Nanobody variants against a Cupin 2 barrel protein

The target is a bacterial Cupin 2 conserved barrel domain-containing protein.

Target sequence: MTAQTLTDSPQRAEQKRADLSGTPNMEVIASIVELKPGQSSNLHVHHGVEAFHVLQGAMVQAPGKDAAMMPTGLTGLNLRDVQHGSFKVVGDVPLKLFTVHVVDKNAPLYDFVK

Starting nanobody, numbered sequentially along the chain: QVQLQESGGGLVQAGGSLRLSCAASGSISSFLAGGWYRQAPGKEREFVAAIERTGRIVYRDSVKGRFTISRDNAKNTVYLQMNSLKPEDTAVYYCAAYGDVRARLHTYWGQGTQVTVSS

Predicted starting complex, target first:
Amino acid sequence: MTAQTLTDSPQRAEQKRADLSGTPNMEVIASIVELKPGQSSNLHVHHGVEAFHVLQGAMVQAPGKDAAMMPTGLTGLNLRDVQHGSFKVVGDVPLKLFTVHVVDKNAPLYDFVK
Amino acid sequence: QVQLQESGGGLVQAGGSLRLSCAASGSISSFLAGGWYRQAPGKEREFVAAIERTGRIVYRDSVKGRFTISRDNAKNTVYLQMNSLKPEDTAVYYCAAYGDVRARLHTYWGQGTQVTVSS
């Protein structure tokens, strides 16, 4: 496994990985992401696309914003090199996501914005 | 364009009850969730309750057991039954609806309805 994780621990559980057929340097990574109350996702980009689906909604709070629900059933795309994912899980329930990344093999999966 | 209209606010004595309603109109036929927030003077707006399209319900801890959120899908309306009201529940209550617009979460807000709980 050559994958790199956002936090290297239970937040992202890789489920499957495969080379993307027809490309020399891209791969597909499917994961379950769980952020417990109090855990944060920091602003980042991917070197490829991420599709996500919210398996279990939770309350989230971006810096400088009111807490808001990220609802179960939300589907989204985070496109190559577009900044996203700055929030903390608040309230009592974890946020759970299914994610698929189609990304460059020779780059970190999460490239954090400083 | 989605519009949300709250009703049911008012003045009530401590220990009393009120039922808030939020009727949705406009071009969105379904939301991922509907809910309520409140804001007291001089305080930050805070989450109160939400009900997801799946039926899952989330409450702020301080209202659990006193408030009940529900919905009527045929009427596209979300309700908040507020029992055992306390002076600290005094606030403007805002309806919120959570839509998935162009693969992005969008939150729609009502204009608010005043709830005042006298001691």

Nothing here is measured; all structures and outcomes come from a structure prediction model.

Variant 1. Given Ala50Tyr, Arg56Glu, Tyr98Val and Ala103His, the model expects much weaker binding than for the starting nanobody, which remains the current lead. In the lead, Ala50 in CDR2 and Tyr98 in CDR3 rest against target Met69, while Arg56 hydrogen-bonds to the backbone of target Gly57. The variant has no reliable pose. Crowding at 50, a lost ring at 98 and a lost hydrogen-bond donor at 56 could each contribute.

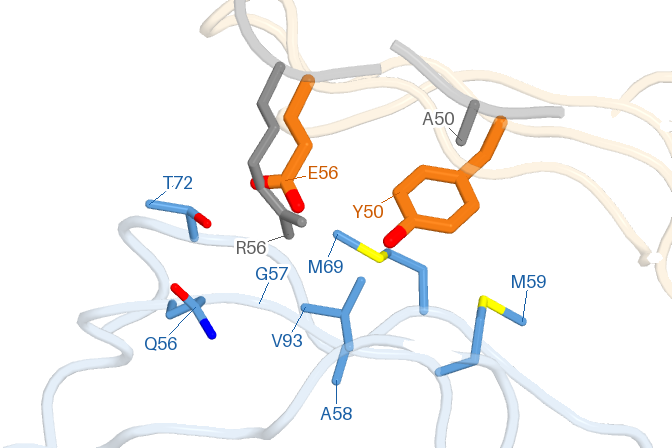
Ala50Tyr and Arg56Glu near target Gly57 and Met69, with old side chains gray, new ones orange and target residues blue. In every panel, a dashed line is a polar contact in that particular model; a bond that most other predictions lack is treated as absent in the text.

Variant 2. What Glu52Leu, Tyr98Trp, Arg104Glu and Leu105Tyr do to predicted binding is weaken it sharply. The model cannot place this nanobody with confidence. Leucine cannot reproduce the hydrogen bonds from binder Glu52 to target Thr72, and the larger rings at 98 and 105 may fit poorly against target Met69, Pro71 and Leu74.

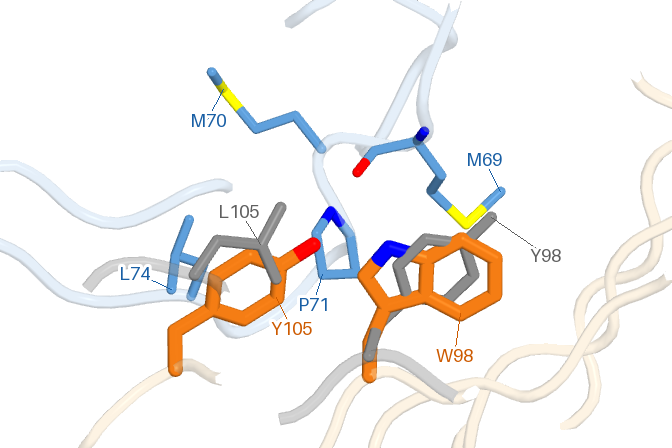
Leu105Tyr and Tyr98Trp, laid onto the earlier pose, near target Met69, Pro71 and Leu74.

Variant 3. The binder with Asp100Asn and Arg104Gly, both in CDR3, is predicted to outbind the current lead. The contacts hardly explain this: residue 100 lies against target Leu74 before and after, and residue 104 only grazes the target. Removing charges beside a hydrophobic leucine may make it easier to bury. Both substitutions are kept.

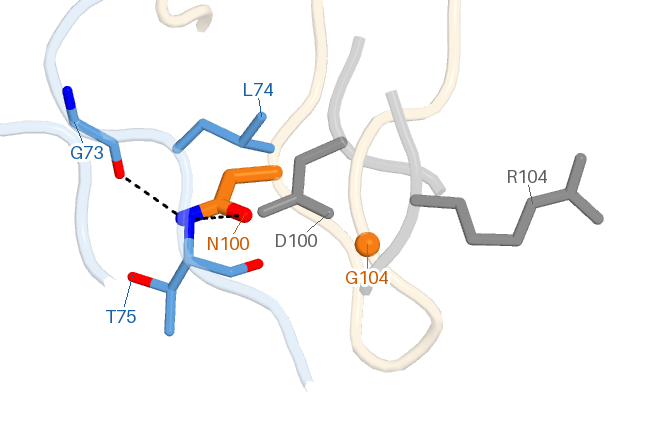
Asp100Asn and Arg104Gly beside target Gly73, Leu74 and Thr75.

Variant 4. With the current lead as the baseline, Val58Phe in CDR2 raises predicted affinity. Valine reaches only target Met69, whereas phenylalanine also covers target Ala58, Met59 and Val93. A broad ring probably suits this nonpolar patch, where flexible methionines can settle around it. Binder Phe47 also gains a backbone hydrogen bond to target Asp66. The substitution earns the credit alone and is carried forward.

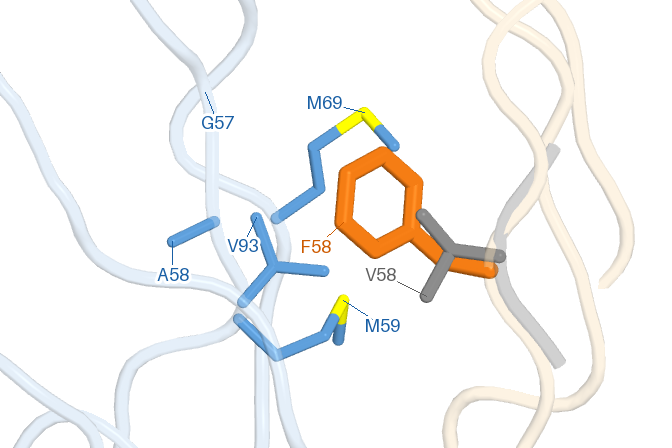
Val58Phe with target Ala58, Met59, Met69 and Val93.

Variant 5. Introduced into this binder, Asn100Asp and Gly104Arg are a predicted setback. In the current lead, Asn100 now hydrogen-bonds to the backbone of target Gly73 and Thr75 as well as touching Leu74. Aspartate keeps only the Thr75 bond, plausibly because an amide can donate to a backbone carbonyl and a carboxylate cannot.

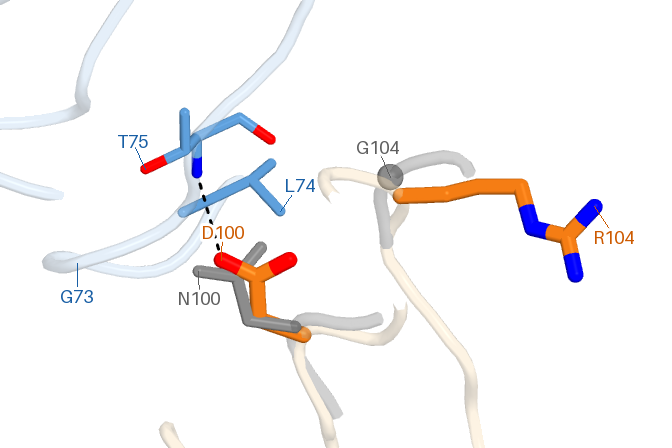
Asn100Asp and Gly104Arg beside target Gly73, Leu74 and Thr75.

Variant 6. Given Leu32Phe in CDR1 and Thr54Met in CDR2, the model expects greatly diminished binding. Binder Leu32 nestles against target Pro71, Gly73 and Leu74, while Thr54 only brushes target Thr72. No dependable pose emerges for the variant. Phenylalanine may be too bulky for this target loop, though the methionine could share the blame.

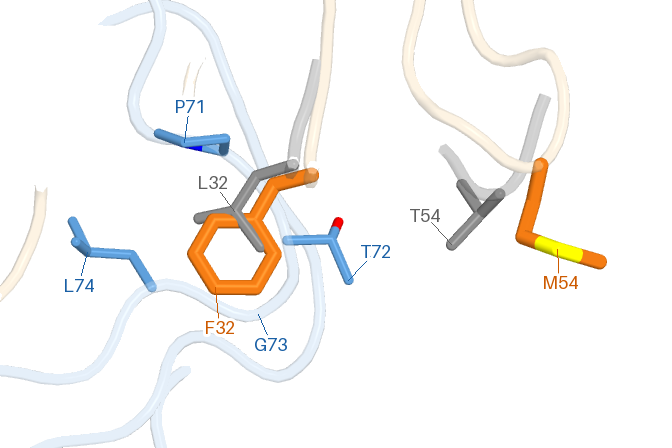
Leu32Phe and Thr54Met near target Pro71, Thr72, Gly73 and Leu74.

Variant 7. What Glu52Arg and Phe58Ala do to modelled binding is weaken it severely. The pair reverses the charge of the residue that hydrogen-bonds to target Thr72 and removes the ring covering target Met59 and Met69. Either loss might explain why no convincing complex forms.

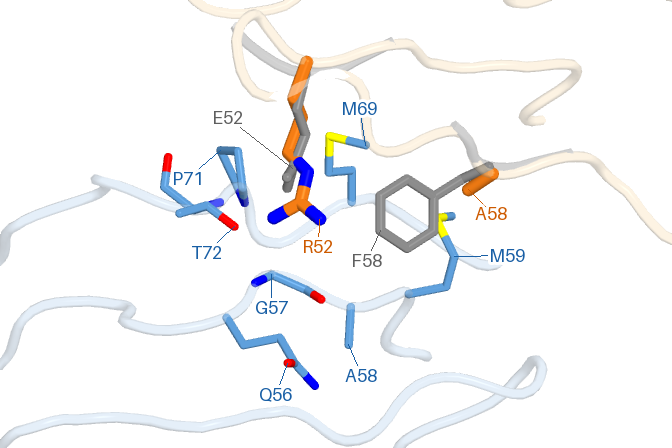
Glu52Arg and Phe58Ala, laid onto the earlier pose, near target Met59, Met69 and Thr72.

Variant 8. The binder with Phe58Val and Tyr98Ser is predicted to underperform the current lead. Val58 reaches only target Met69, and Ser98 gives up the tyrosine's contacts with target Met69 and Pro71. Binder Tyr37 picks up target Ala68 and Met69, but binder Phe47 and Arg60 lose their bonds to target Asp66. The smaller side chains seem to leave the methionine patch poorly covered.

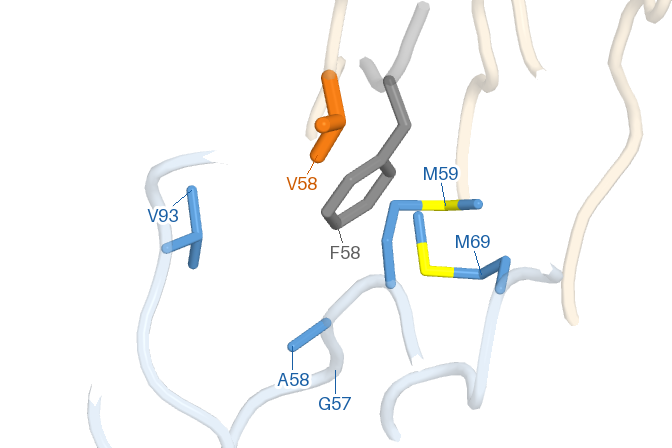
Phe58Val with target Ala58, Met59, Met69 and Val93.

Variant 9. With the current lead as the baseline, Ser30Arg, Gly99Ala, Arg102Gly and Ala103Leu raise computed affinity. Of these, only residue 103 makes lasting contact. Where alanine had none, leucine lies against target Leu77 and Leu79, and its backbone hydrogen-bonds to that of Leu77. Extending the interface along this strand is the likeliest source of the gain, though it is not isolated. All four substitutions are kept.

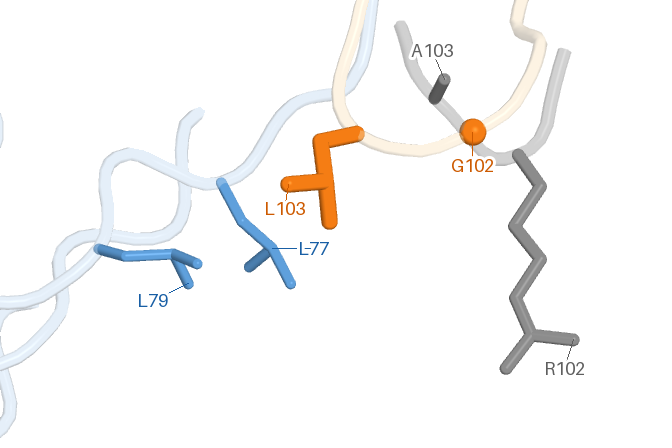
Ala103Leu and Arg102Gly near target Leu77 and Leu79.

Variant 10. Introduced into CDR3, Val101Arg and Thr107Ile are a predicted improvement for binding. Neither position holds a contact with the target before or after. Elsewhere, binder Glu52 and Thr54 lose some packing, and binder Glu46 approaches the like-charged target Asp66, so the contacts do not explain the gain. Both substitutions are carried forward.

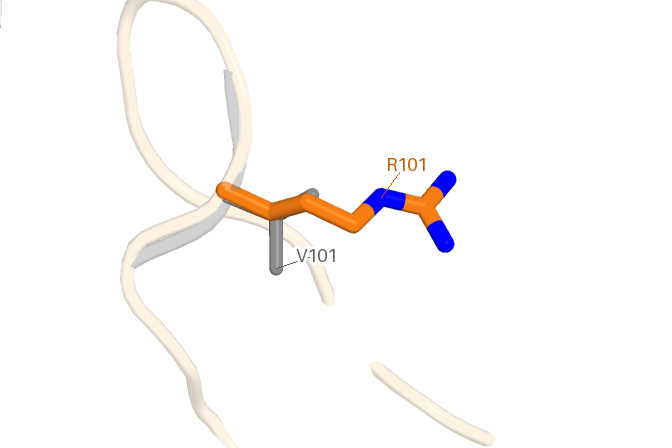
Val101Arg, with no target residue close enough to draw.

Variant 11. Given Tyr98Thr and Asn100Trp, the model expects much poorer binding. Thr98 hydrogen-bonds to the backbone of target Met69 but loses the ring's packing against Met69 and Pro71. Trp100 touches target Phe52, Leu74 and Gly76 but forfeits the bonds to target Gly73 and Thr75. Framework contacts shift too, and the new interactions apparently cannot replace the old.

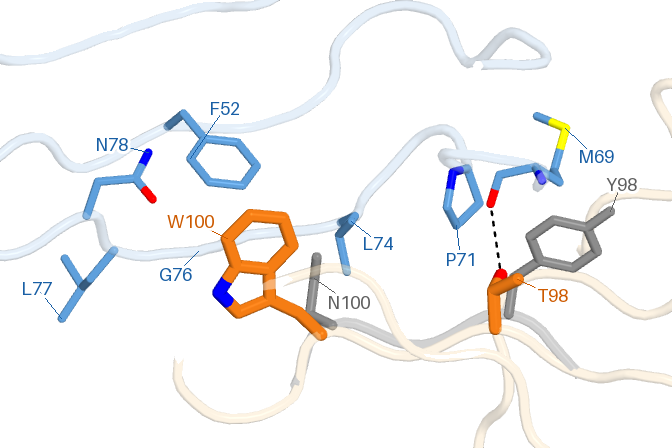
Asn100Trp and Tyr98Thr near target Phe52, Met69 and Leu74, with the old binder laid onto the new pose.

Variant 12. What Phe58Lys, Asn100Asp, Leu103Gly and His106Glu do to predicted binding is weaken it drastically. The pose is too uncertain to read. Likely costs are a charge facing target Met59 and Met69, a missing donor for target Gly73, and no side chain left to meet target Leu77 and Leu79.

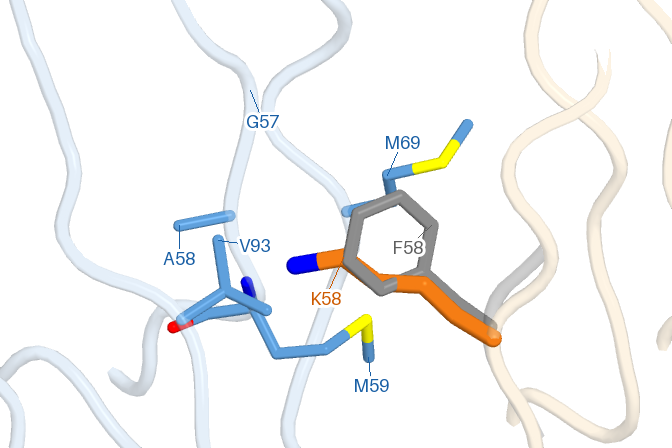
Phe58Lys, laid onto the earlier pose, near target Ala58, Met59 and Met69.

Variant 13. The binder with Asn100Asp and Gly104Arg, now in the remodelled CDR3, is predicted to fall short of the current lead. Arg104 finds a hydrogen bond to target Asn78, but Asp100 loses target Gly73 and Leu74. As in variant 5, the neutral pair seems better suited to this stretch.

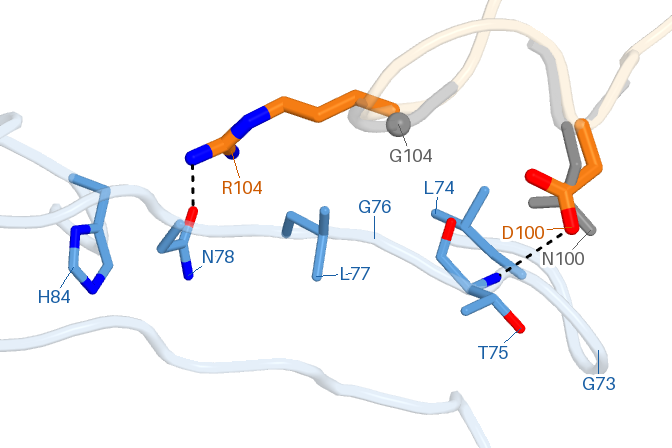
Asn100Asp and Gly104Arg with target Gly73, Leu74, Thr75 and Asn78.

Variant 14. With the current lead as the baseline, Asn100Asp and Leu103Phe lower modelled affinity. Phe103 preserves the leucine's backbone bond and its contacts with target Leu77 and Leu79, while Asp100 retains only the bond to target Thr75. That points to aspartate as the liability even without Arg104, although a cost from phenylalanine remains possible.

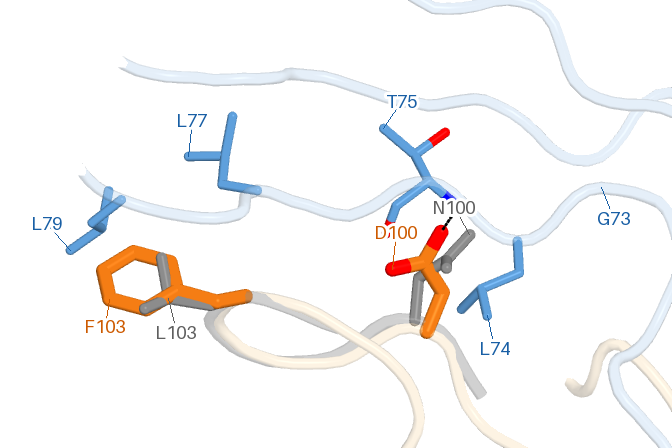
Leu103Phe and Asn100Asp with target Gly73, Thr75, Leu77 and Leu79.

Variant 15. Introduced together, Phe58Val, Asn100Asp, Leu103Phe and Gly104Arg are a large predicted setback. Val58 touches only target Met59, Asp100 lacks the bond to target Gly73, and Phe103 loses target Leu79 and the backbone bond to Leu77. Since Phe103 keeps these in variant 14, its grip probably depends on the rest of the interface.

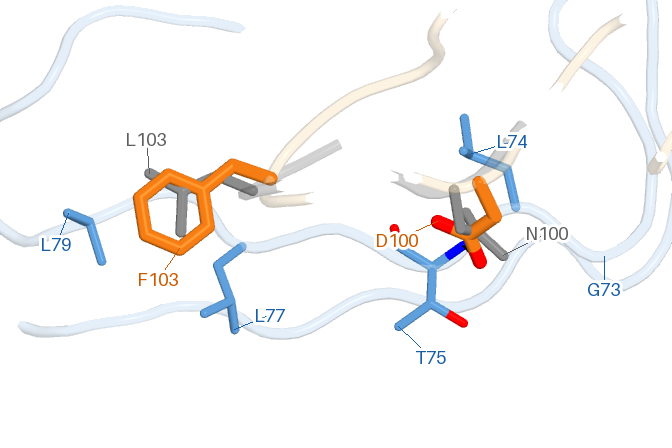
Leu103Phe and Asn100Asp near target Leu74, Thr75, Leu77 and Leu79.

Variant 16. Given Leu32Ile and Phe58Tyr, the model expects essentially unaltered binding. Ile32 keeps target Pro71 and Leu74 but loses Gly73. Tyr58 preserves the ring's packing and adds a hydrogen bond to the backbone of target Gly57. Both may be tolerated, or small effects may cancel. The current lead stays.

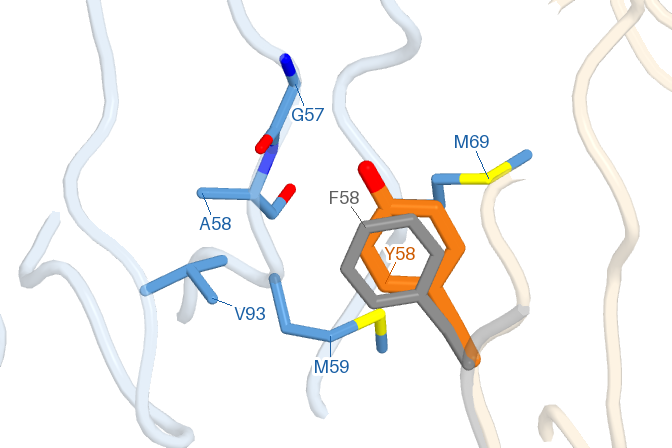
Phe58Tyr with target Gly57, Ala58, Met59 and Met69.

Variant 17. The binder with Arg56Leu and Leu103Ile is predicted to roughly match the current lead. Ile103 reproduces the leucine's contacts with target Leu77 and Leu79. Leu56 drops the arginine's hydrogen bonds to target Gly57 and Thr72, while nearby CDR2 residues gain packing, which suggests those bonds are replaceable. Neither substitution is kept.

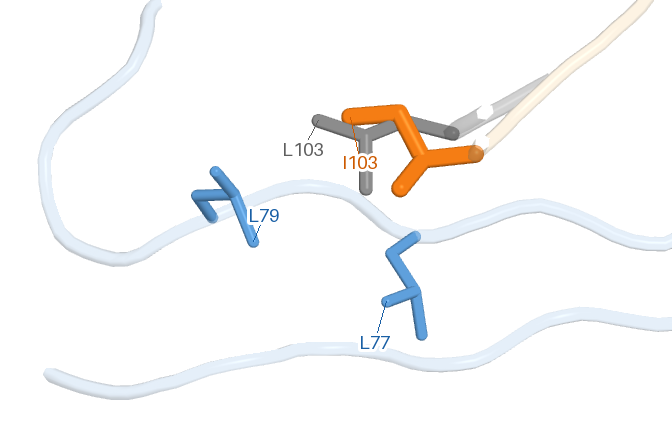
Leu103Ile beside target Leu77 and Leu79.

Variant 18. With the current lead as the baseline, Glu52Gln, Arg56His, Asn100Thr and Leu103Arg lower predicted affinity steeply. The model finds no trustworthy pose. The first three alter side chains that hydrogen-bond to target Gly57, Thr72, Gly73 and Thr75, and the fourth puts a charge by target Leu77 and Leu79. Their effects cannot be separated.

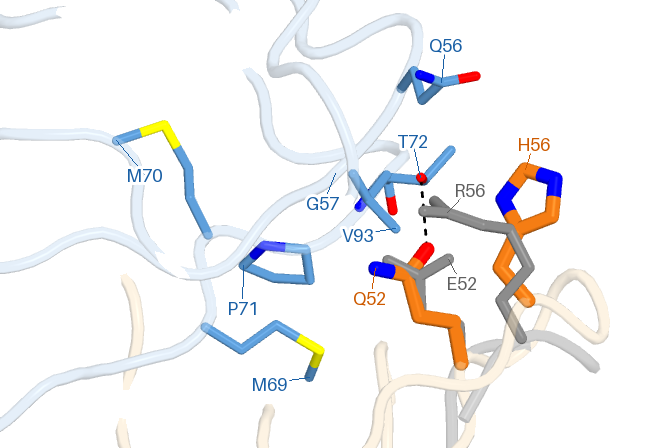
Glu52Gln and Arg56His near target Gly57, Pro71 and Thr72.

The best design overall is variant 10, predicted to bind far better than the start. It carries Ser30Arg, Val58Phe, Gly99Ala, Asp100Asn, Val101Arg, Arg102Gly, Ala103Leu, Arg104Gly and Thr107Ile.

Final sequence: QVQLQESGGGLVQAGGSLRLSCAASGSISRFLAGGWYRQAPGKEREFVAAIERTGRIFYRDSVKGRFTISRDNAKNTVYLQMNSLKPEDTAVYYCAAYANRGLGLHIYWGQGTQVTVSS

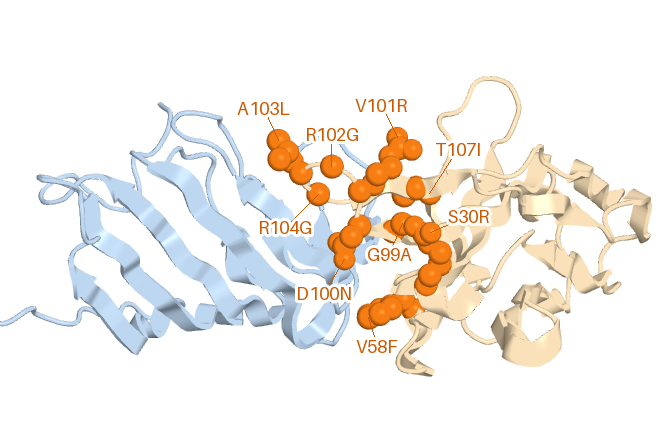
The final complex, with the target pale blue, the binder pale orange and side chains that differ from the start as orange spheres.

The predictions favor a binder that covers this target's nonpolar patches and hydrogen-bonds to the backbone beside them. The clearest preference is an aromatic ring at binder position 58, phenylalanine or probably tyrosine, over target Ala58, Met59 and Met69. The best-ranked designs also keep Tyr98 against target Met69 and Pro71, aliphatic side chains at 32 and 105 against target Pro71 and Leu74, and leucine or isoleucine at 103 against target Leu77 and Leu79.

For polar contacts, the predictions favor binder Glu52 at target Thr72, and neutral Asn100, paired with Gly104, at the backbone of target Gly73 and Thr75. Framework Phe47 and Arg60 hold target Asp66, while binder Arg56 appears replaceable. Judging mostly from combined substitutions, they disfavor small or charged side chains at 58 and 103, aspartate or tryptophan at 100, aromatic rings at 32, 50 and 105, and replacement of Glu52 or Tyr98.